Reading a nanobody's interface with a PadR family regulator

The target is a DNA-binding transcriptional regulator of the PadR family, from Bacillota.

Target sequence: MKKGNDDVLNGITQEMRRGTITLAVLSQLQEPQYGYSLIVLMNEKGFEIEANTLYPLLRRLEKQGVLESSWDTDGTKPRKYYKLSEFGLDAYSRLTAAWKNLNSSINILIDEEGDND

The binder is a nanobody, numbered sequentially along its chain, and starts as: QVQLQESGGGLVMTGGSLRLSCAVSGRTSSLFAMAWFRQAPGKEREFVSGMILSIDATYSADSVKDRFTISRDKTKNTVYLQMNSLKPEDTAVYYCAATTEDYDDLLFEPEFYSYWGQGTQVTVSS

Predicted complex (target, then binder):
């Protein structure tokens, strides 16, 4: 089979993943986490993410007020911890609801009976 | 767009001291962290000491934390590594490195630094 076909399928799959990365990251920030701990946590749960994707996203979400951060310099390594802000908790709740509605709509489109989330 | 130049290496007796300098030029306002790494013959490049520039937080490898101190002079755009109580196992090429990315635990790994100096040799004789 041609590699060009696999590249196309991988591209389409990555488009779908890209739409969910923010929700996935927010889901792990109800408790404080630093960037590397997020990589480990998400990879363990089967959502692979690389540092060059995650760290810019965290920085952007902080600038947007979705996340807040604080430095911990008491340990052996200085770490910047992130967690959902008050606005971020609301955004996460709304984004989760939007995802569930989208998932239901997509399932109706691709299934005869749909899927019950 | 950032250039790093180390200096201050040389030959020193066991128990002696050296101070390494890393002059930083170019777009230095974008830098997040700077660090010193070293590479002994036949070994991999290893982390020595680093600094988060925005908060002046420093961190060092356990093997050197009681003997080496990283510092900087903001007005000269220069980072220093003061090395005291030198041992033969400190013999290595020392590299200055910098990154614009706000990594955390990953700052101990050389692949997360984008800018590197050419290195300066430190040789500690008995």
């Amino acid at each position: 089979m041609k590699k060009g076909n696999d590249d196309v399928l991988n591209g389409i799959t990555q488009e779908m993943r890209r739409g969910t990365i923010t929700l996935a990251v927010l889901s792990q920030l109800q408790e404080p986490q630093y960037g590397y701990s997020l990589i480990v946590l998400m990879n363990e749960k089967g959502f692979e993410i690389e540092a060059n994707t995650l760290y810019p996203l965290l920085r952007r979400l902080e600038k947007q007020g979705v996340l807040e951060s604080s430095w911990d310099t008491d340990g052996t390594k200085p770490r910047k911890y992130y967690k959902l802000s008050e606005f971020g908790l609301d955004a996460y709740s709304r984004l989760t609801a939007a995802w569930k509605n989208l998932n239901s709509s997509i399932n109706i489109l691709i299934d005869e009976e749909g899927d019950n989330d | 767009q950032v250039q790093l130049q180390e200096s201050g290496g040389g030959l020193v007796m066991t128990g002696g001291s050296l101070r390494l300098s890393c002059a930083v030029s170019g777009r230095t306002s974008s830098l997040f962290a700077m660090a010193w790494f070293r590479q002994a013959p036949g070994k991999e490049r290893e982390f020595v000491s680093g600094m988060i520039l925005s908060i002046d937080a420093t961190y060092s490898a356990d093997s050197v934390k009681d003997r080496f101190t990283i510092s900087r002079d903001k007005t000269k755009n220069t980072v220093y590594l003061q090395m005291n109580s030198l041992k033969p196992e400190d013999t290595a090429v020392y590299y200055c490195a910098a990154t614009t990315e706000d990594y955390d635990d990953l700052l101990f790994e050389p692949e997360f630094y984008s800018y590197w100096g050419q290195g300066t040799q430190v040789t500690v004789s008995s």

The site spans helices carrying Y36, Y55 and R59, strands carrying W71 and R79, and a loop carrying K77 and P78. The nanobody's CDR2 rests on W71 and P78, while its acidic CDR3 meets the tyrosines and basic residues. All structures and binding effects here are computed and would need testing in the laboratory. Each trial mutates the running best, initially the starting design.

What does F112R do in CDR3? Predicted affinity falls sharply. The phenylalanine only grazed target A51, yet with arginine no reliable complex is modelled. So faint a contact does not explain the loss.

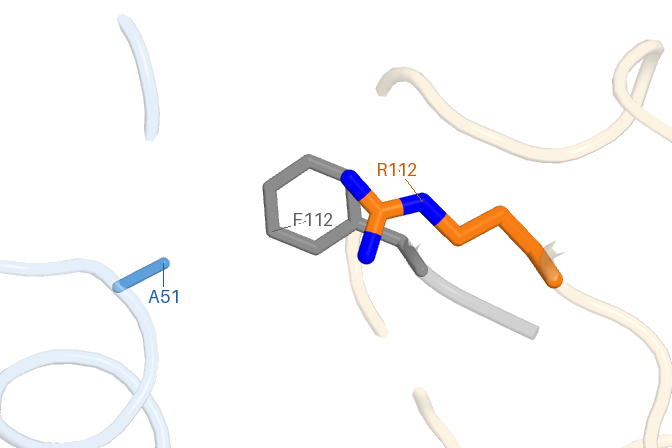
F112R beside target A51, with the old side chain gray, the new one orange and target residues blue. Here and below, any dashes link polar atoms that lie close in one sampled model; some don't hold up in repeat predictions, and the text doesn't count them.

How does the binder respond to I55W in CDR2 with D104W in CDR3? Predicted affinity drops steeply, and its placement becomes uncertain. I55 lay against target W71, while D104 hydrogen-bonded to target Y55 and the backbone of G35 and Y36. Either bulky ring might crowd the interface.

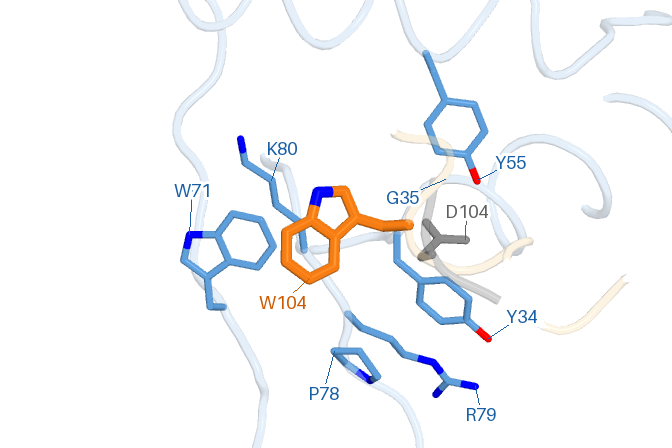
D104W among target Y34, Y55, W71 and R79.

What follows from E101I in CDR3? Predicted affinity falls. The glutamate formed a salt bridge with target R59, which isoleucine merely brushes, and binder D102 loses its bridge to R59 too. The lost charge pairing is a likely cause.

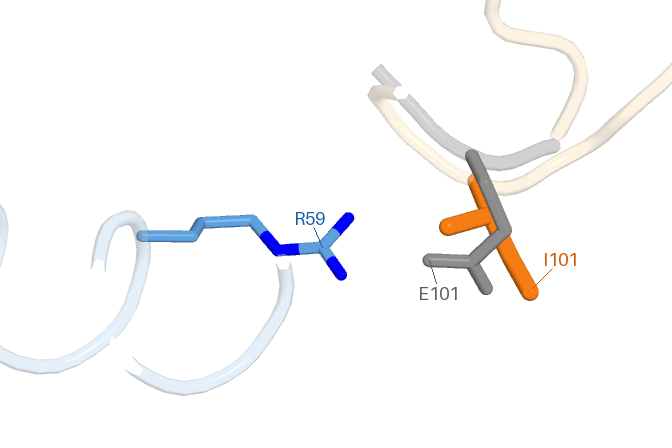
E101I beside target R59.

How do D102E and D104A fare together? Predicted affinity rises, making this the running best. The longer E102 keeps the bridge to target R59 and adds one to K80, though it nears the like-charged E62. A104 gives up the aspartate's hydrogen bonds and settles against target W71, while binder E101 lets go of R59. Neither mutation can be credited alone.

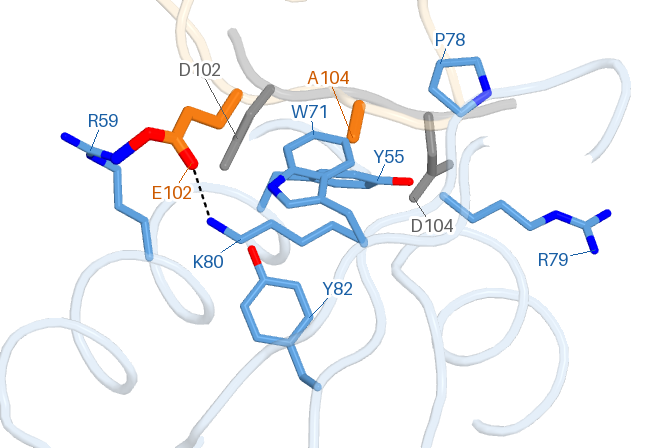
D102E and D104A near target R59, W71 and K80.

What does reversing a charge with E101R do? Predicted affinity barely moves, and the running best stays. E101 has no lasting target contact in this design, so there is probably little to lose, and arginine only skims target N52.

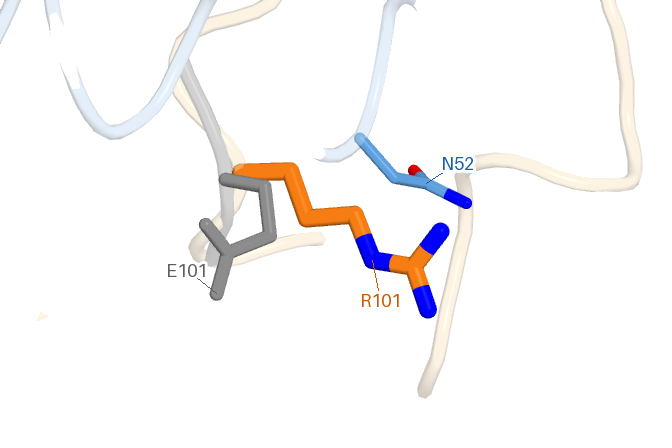
E101R beside target N52.

What about A33T in CDR1? Predicted affinity rises, and the mutation joins the running best. Neither residue steadily touches the target, so the effect is presumably indirect. Binder F32 shifts from target W71 to R59, and binder Y59 gains contact with target T76 and a hydrogen bond to the T73 backbone. In this design, binder E101 again pairs with R59.

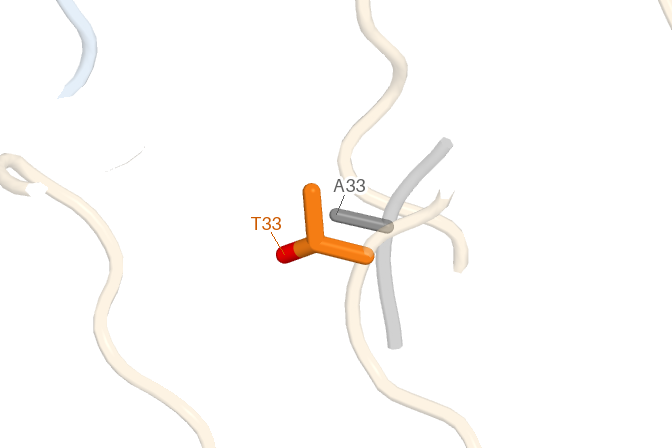
A33T, with no target residue close enough to be drawn.

What happens when E102D and A104D restore the original aspartates? Predicted affinity is about the same, so the running best holds. D102 still bridges to target K80, and D104 recovers its hydrogen bonds, while binder Y59 loses its bond to target T73. With T33 present, either pair seems to serve.

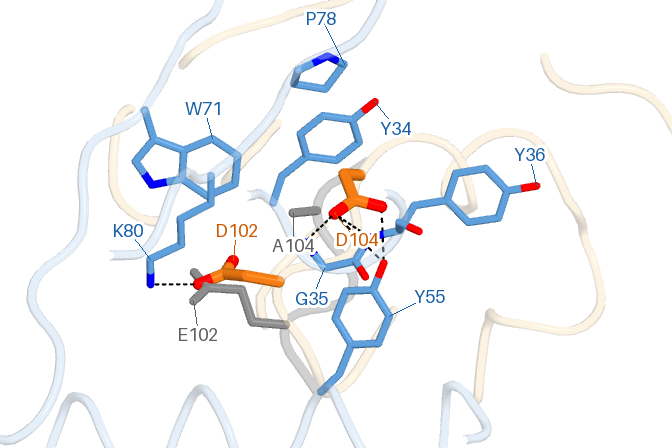
E102D and A104D near target Y36, Y55, W71 and K80.

How does E102D fare alongside L107I, also in CDR3? Predicted affinity holds level, and neither is kept. The shorter acid still pairs with target K80, and isoleucine covers target P78 as leucine did, so the chemistry is largely preserved.

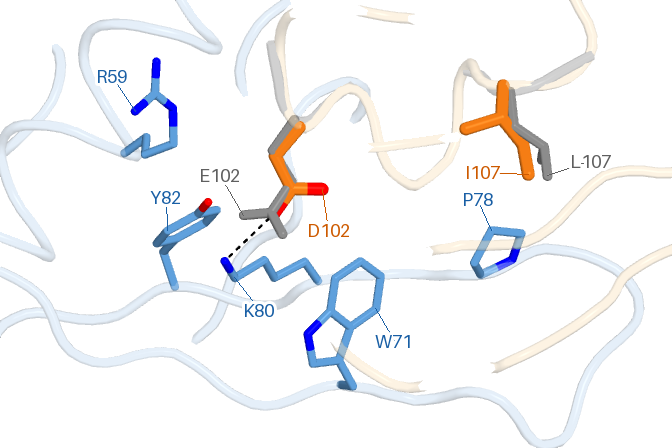
E102D and L107I near target W71, P78 and K80.

What is the effect of Y103R in CDR3? Predicted affinity falls a long way. Tyrosine lay across target A51, N52 and Y55, whereas arginine keeps only Y55, and binder E101 loses its bridge to R59. A flexible, charged chain probably covers this helical patch less well than a ring.

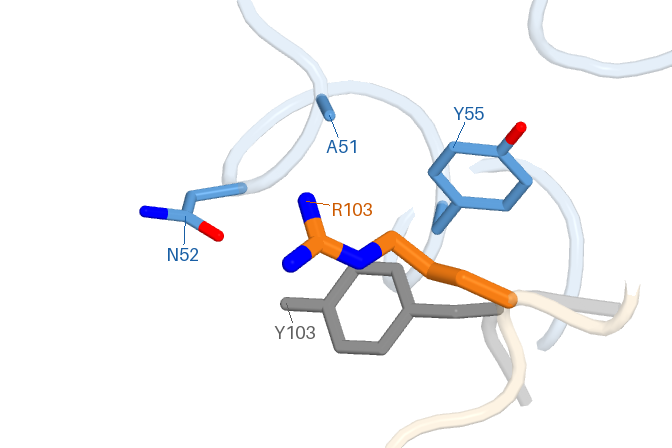
Y103R against target A51, N52 and Y55.

And two tyrosines in CDR3, E101Y with L106Y? There is a large fall in predicted affinity. Y101 loses both the bridge to target R59 and the contact with P56. Y106 stays on target Y55 and reaches A51, but binder D105 loses its backbone hydrogen bond to target P78. Lost charge, added bulk or both may be responsible.

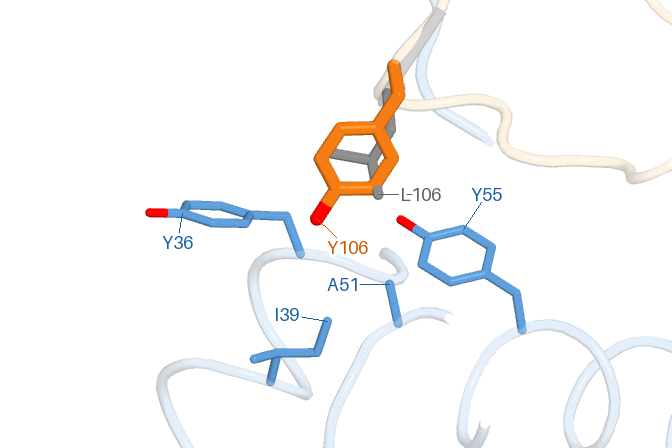
L106Y near target Y36, A51 and Y55.

What does removing a hydroxyl with Y59F do in CDR2? Predicted affinity is essentially unchanged, as is the running best. The hydrogen bond to target T73 goes, along with contacts to T76 and K77, but the ring stays on P78. That bond appears dispensable.

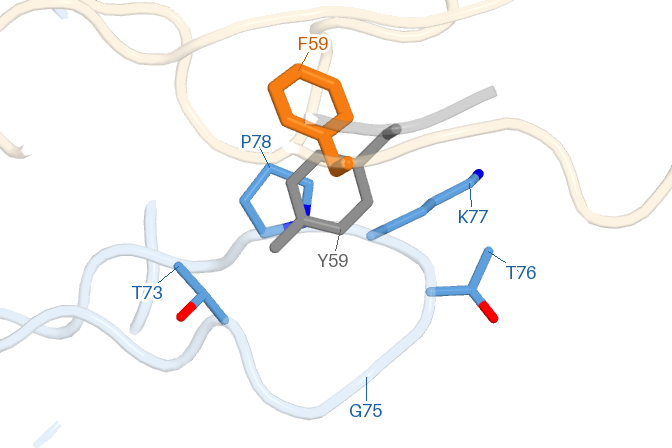
Y59F beside the target loop at T73, T76, K77 and P78.

What comes of D105T in CDR3? Predicted affinity plunges, with no dependable binding arrangement. D105 nestled against target Y34 and Y55, hydrogen-bonded to Y55 and paired its backbone with that of P78. A branched, neutral threonine may be unable to support this geometry.

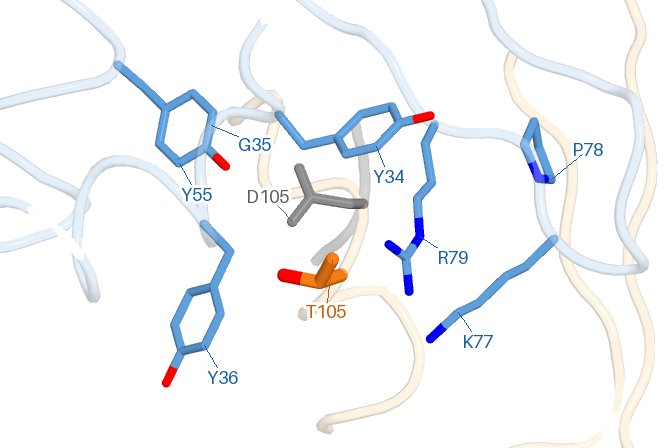
D105T among target Y34, Y55 and P78.

How do S54T and Y59N work out in CDR2? Predicted affinity falls steeply. Position 54 loses a faint touch on target W71. N59 still meets target K77 and P78, and hydrogen-bonds to the backbone of T76 instead of T73. Losing the ring may matter, but these modest contact changes leave the cause open.

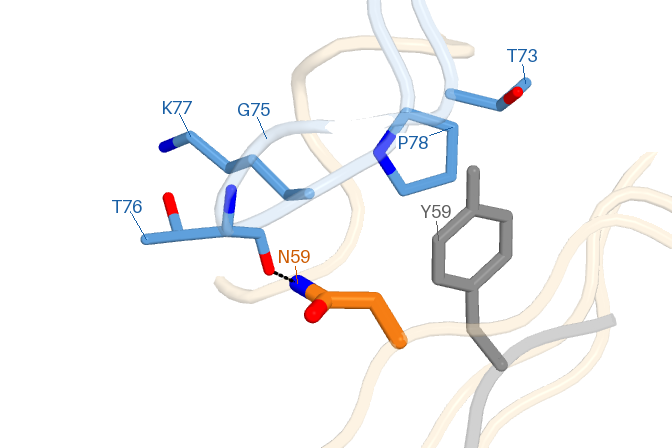
Y59N beside target T73, T76, K77 and P78.

What about I52F in CDR2 with D105M? Predicted affinity is far lower, and the model cannot place the binder with confidence. I52 sat against target W71 and P78, where a ring may not fit, and methionine cannot replace the aspartate's hydrogen bond to target Y55. Either could account for it.

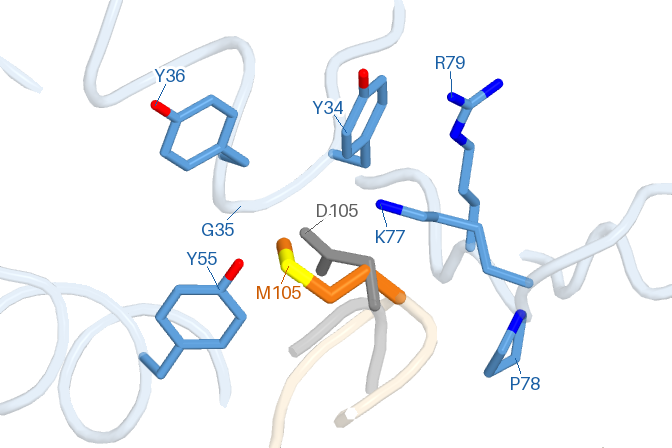
D105M, laid onto the earlier design's pose, near target Y34, Y55 and P78.

What does an acid do in Y103E? Predicted affinity falls heavily, and no trustworthy complex emerges. The ring that covered target A51, N52 and Y55 is gone. Since both charges fare badly here, ring packing seems to be what counts.

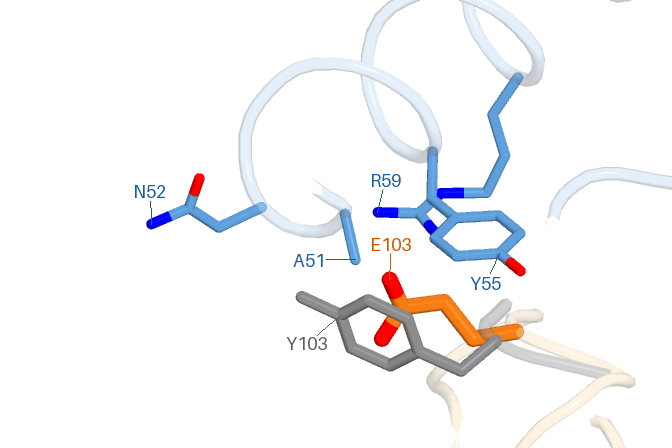
Y103E near target A51, N52, Y55 and R59.

How does trimming a side chain with E101A turn out? Predicted affinity falls. Alanine reaches neither target P56 nor R59, and no other contacts change. This suggests the glutamate helps when it is paired with R59.

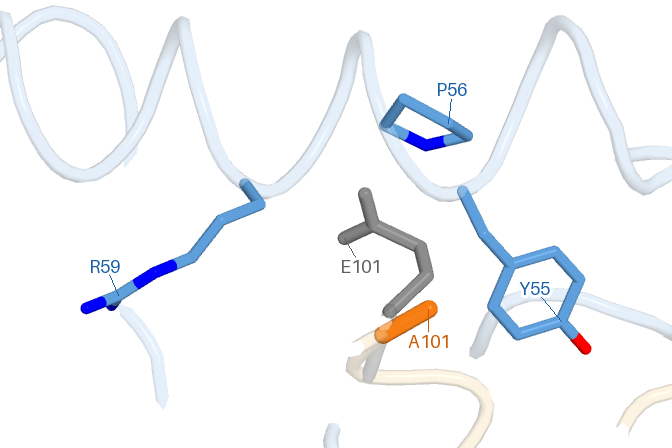
E101A near target Y55, P56 and R59.

What do Y59V and E101V do together? Predicted affinity goes down. V59 keeps target K77 and P78 but loses T73 and T76. V101 touches target P56 without bridging to R59, although binder E102 takes up that pairing. The decline resembles that of E101A, so the share due to Y59V is unclear.

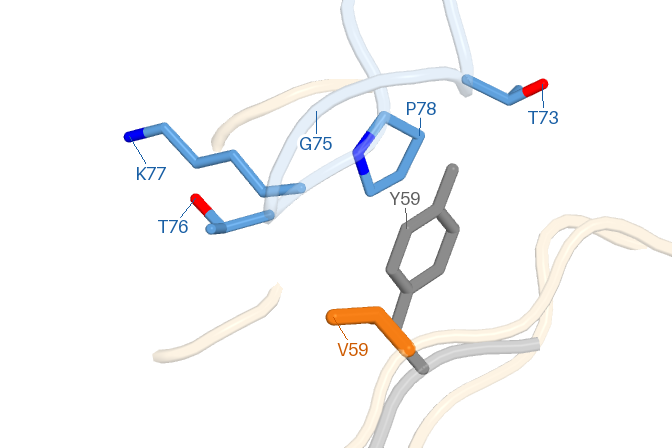
Y59V beside target T73, T76, K77 and P78.

The best design overall carries A33T, D102E and D104A. Its predicted affinity is far above that of the start, and its interface is modelled with confidence.

Final sequence: QVQLQESGGGLVMTGGSLRLSCAVSGRTSSLFTMAWFRQAPGKEREFVSGMILSIDATYSADSVKDRFTISRDKTKNTVYLQMNSLKPEDTAVYYCAATTEEYADLLFEPEFYSYWGQGTQVTVSS

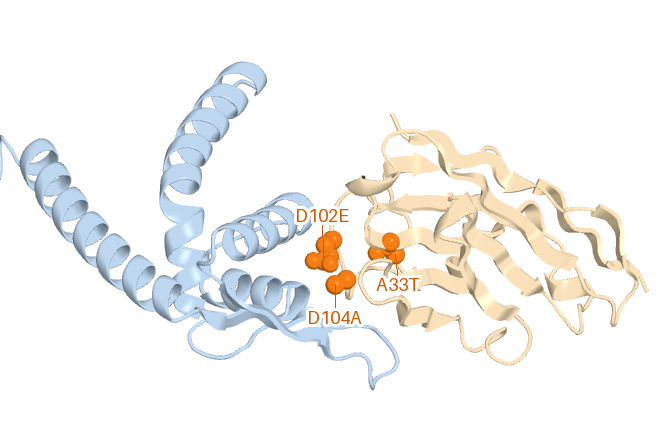
The final complex, with the target pale blue, the binder pale orange and side chains that differ from the start as orange spheres.

For this target, the predictions favor a CDR3 that combines ring packing with well-placed acids. Binder Y103 covers target A51, N52 and Y55, and D105 hydrogen-bonds to Y55 and P78. Glutamate at 101 suits target R59, and either acid at 102 can pair with K80. Position 104 accepts alanine or aspartate, and 107 leucine or isoleucine, in the combinations tried.

Outside CDR3, the predictions favor threonine at binder position 33, keeping I52 and I55 against target W71, and an aromatic ring at 59 over target P78. They argue against a charge at 103, arginine at 112, replacing D105, and removing E101 while it pairs with R59. Larger rings at 52, 55, 104 and 106 also warrant caution, though each was tried only alongside another mutation.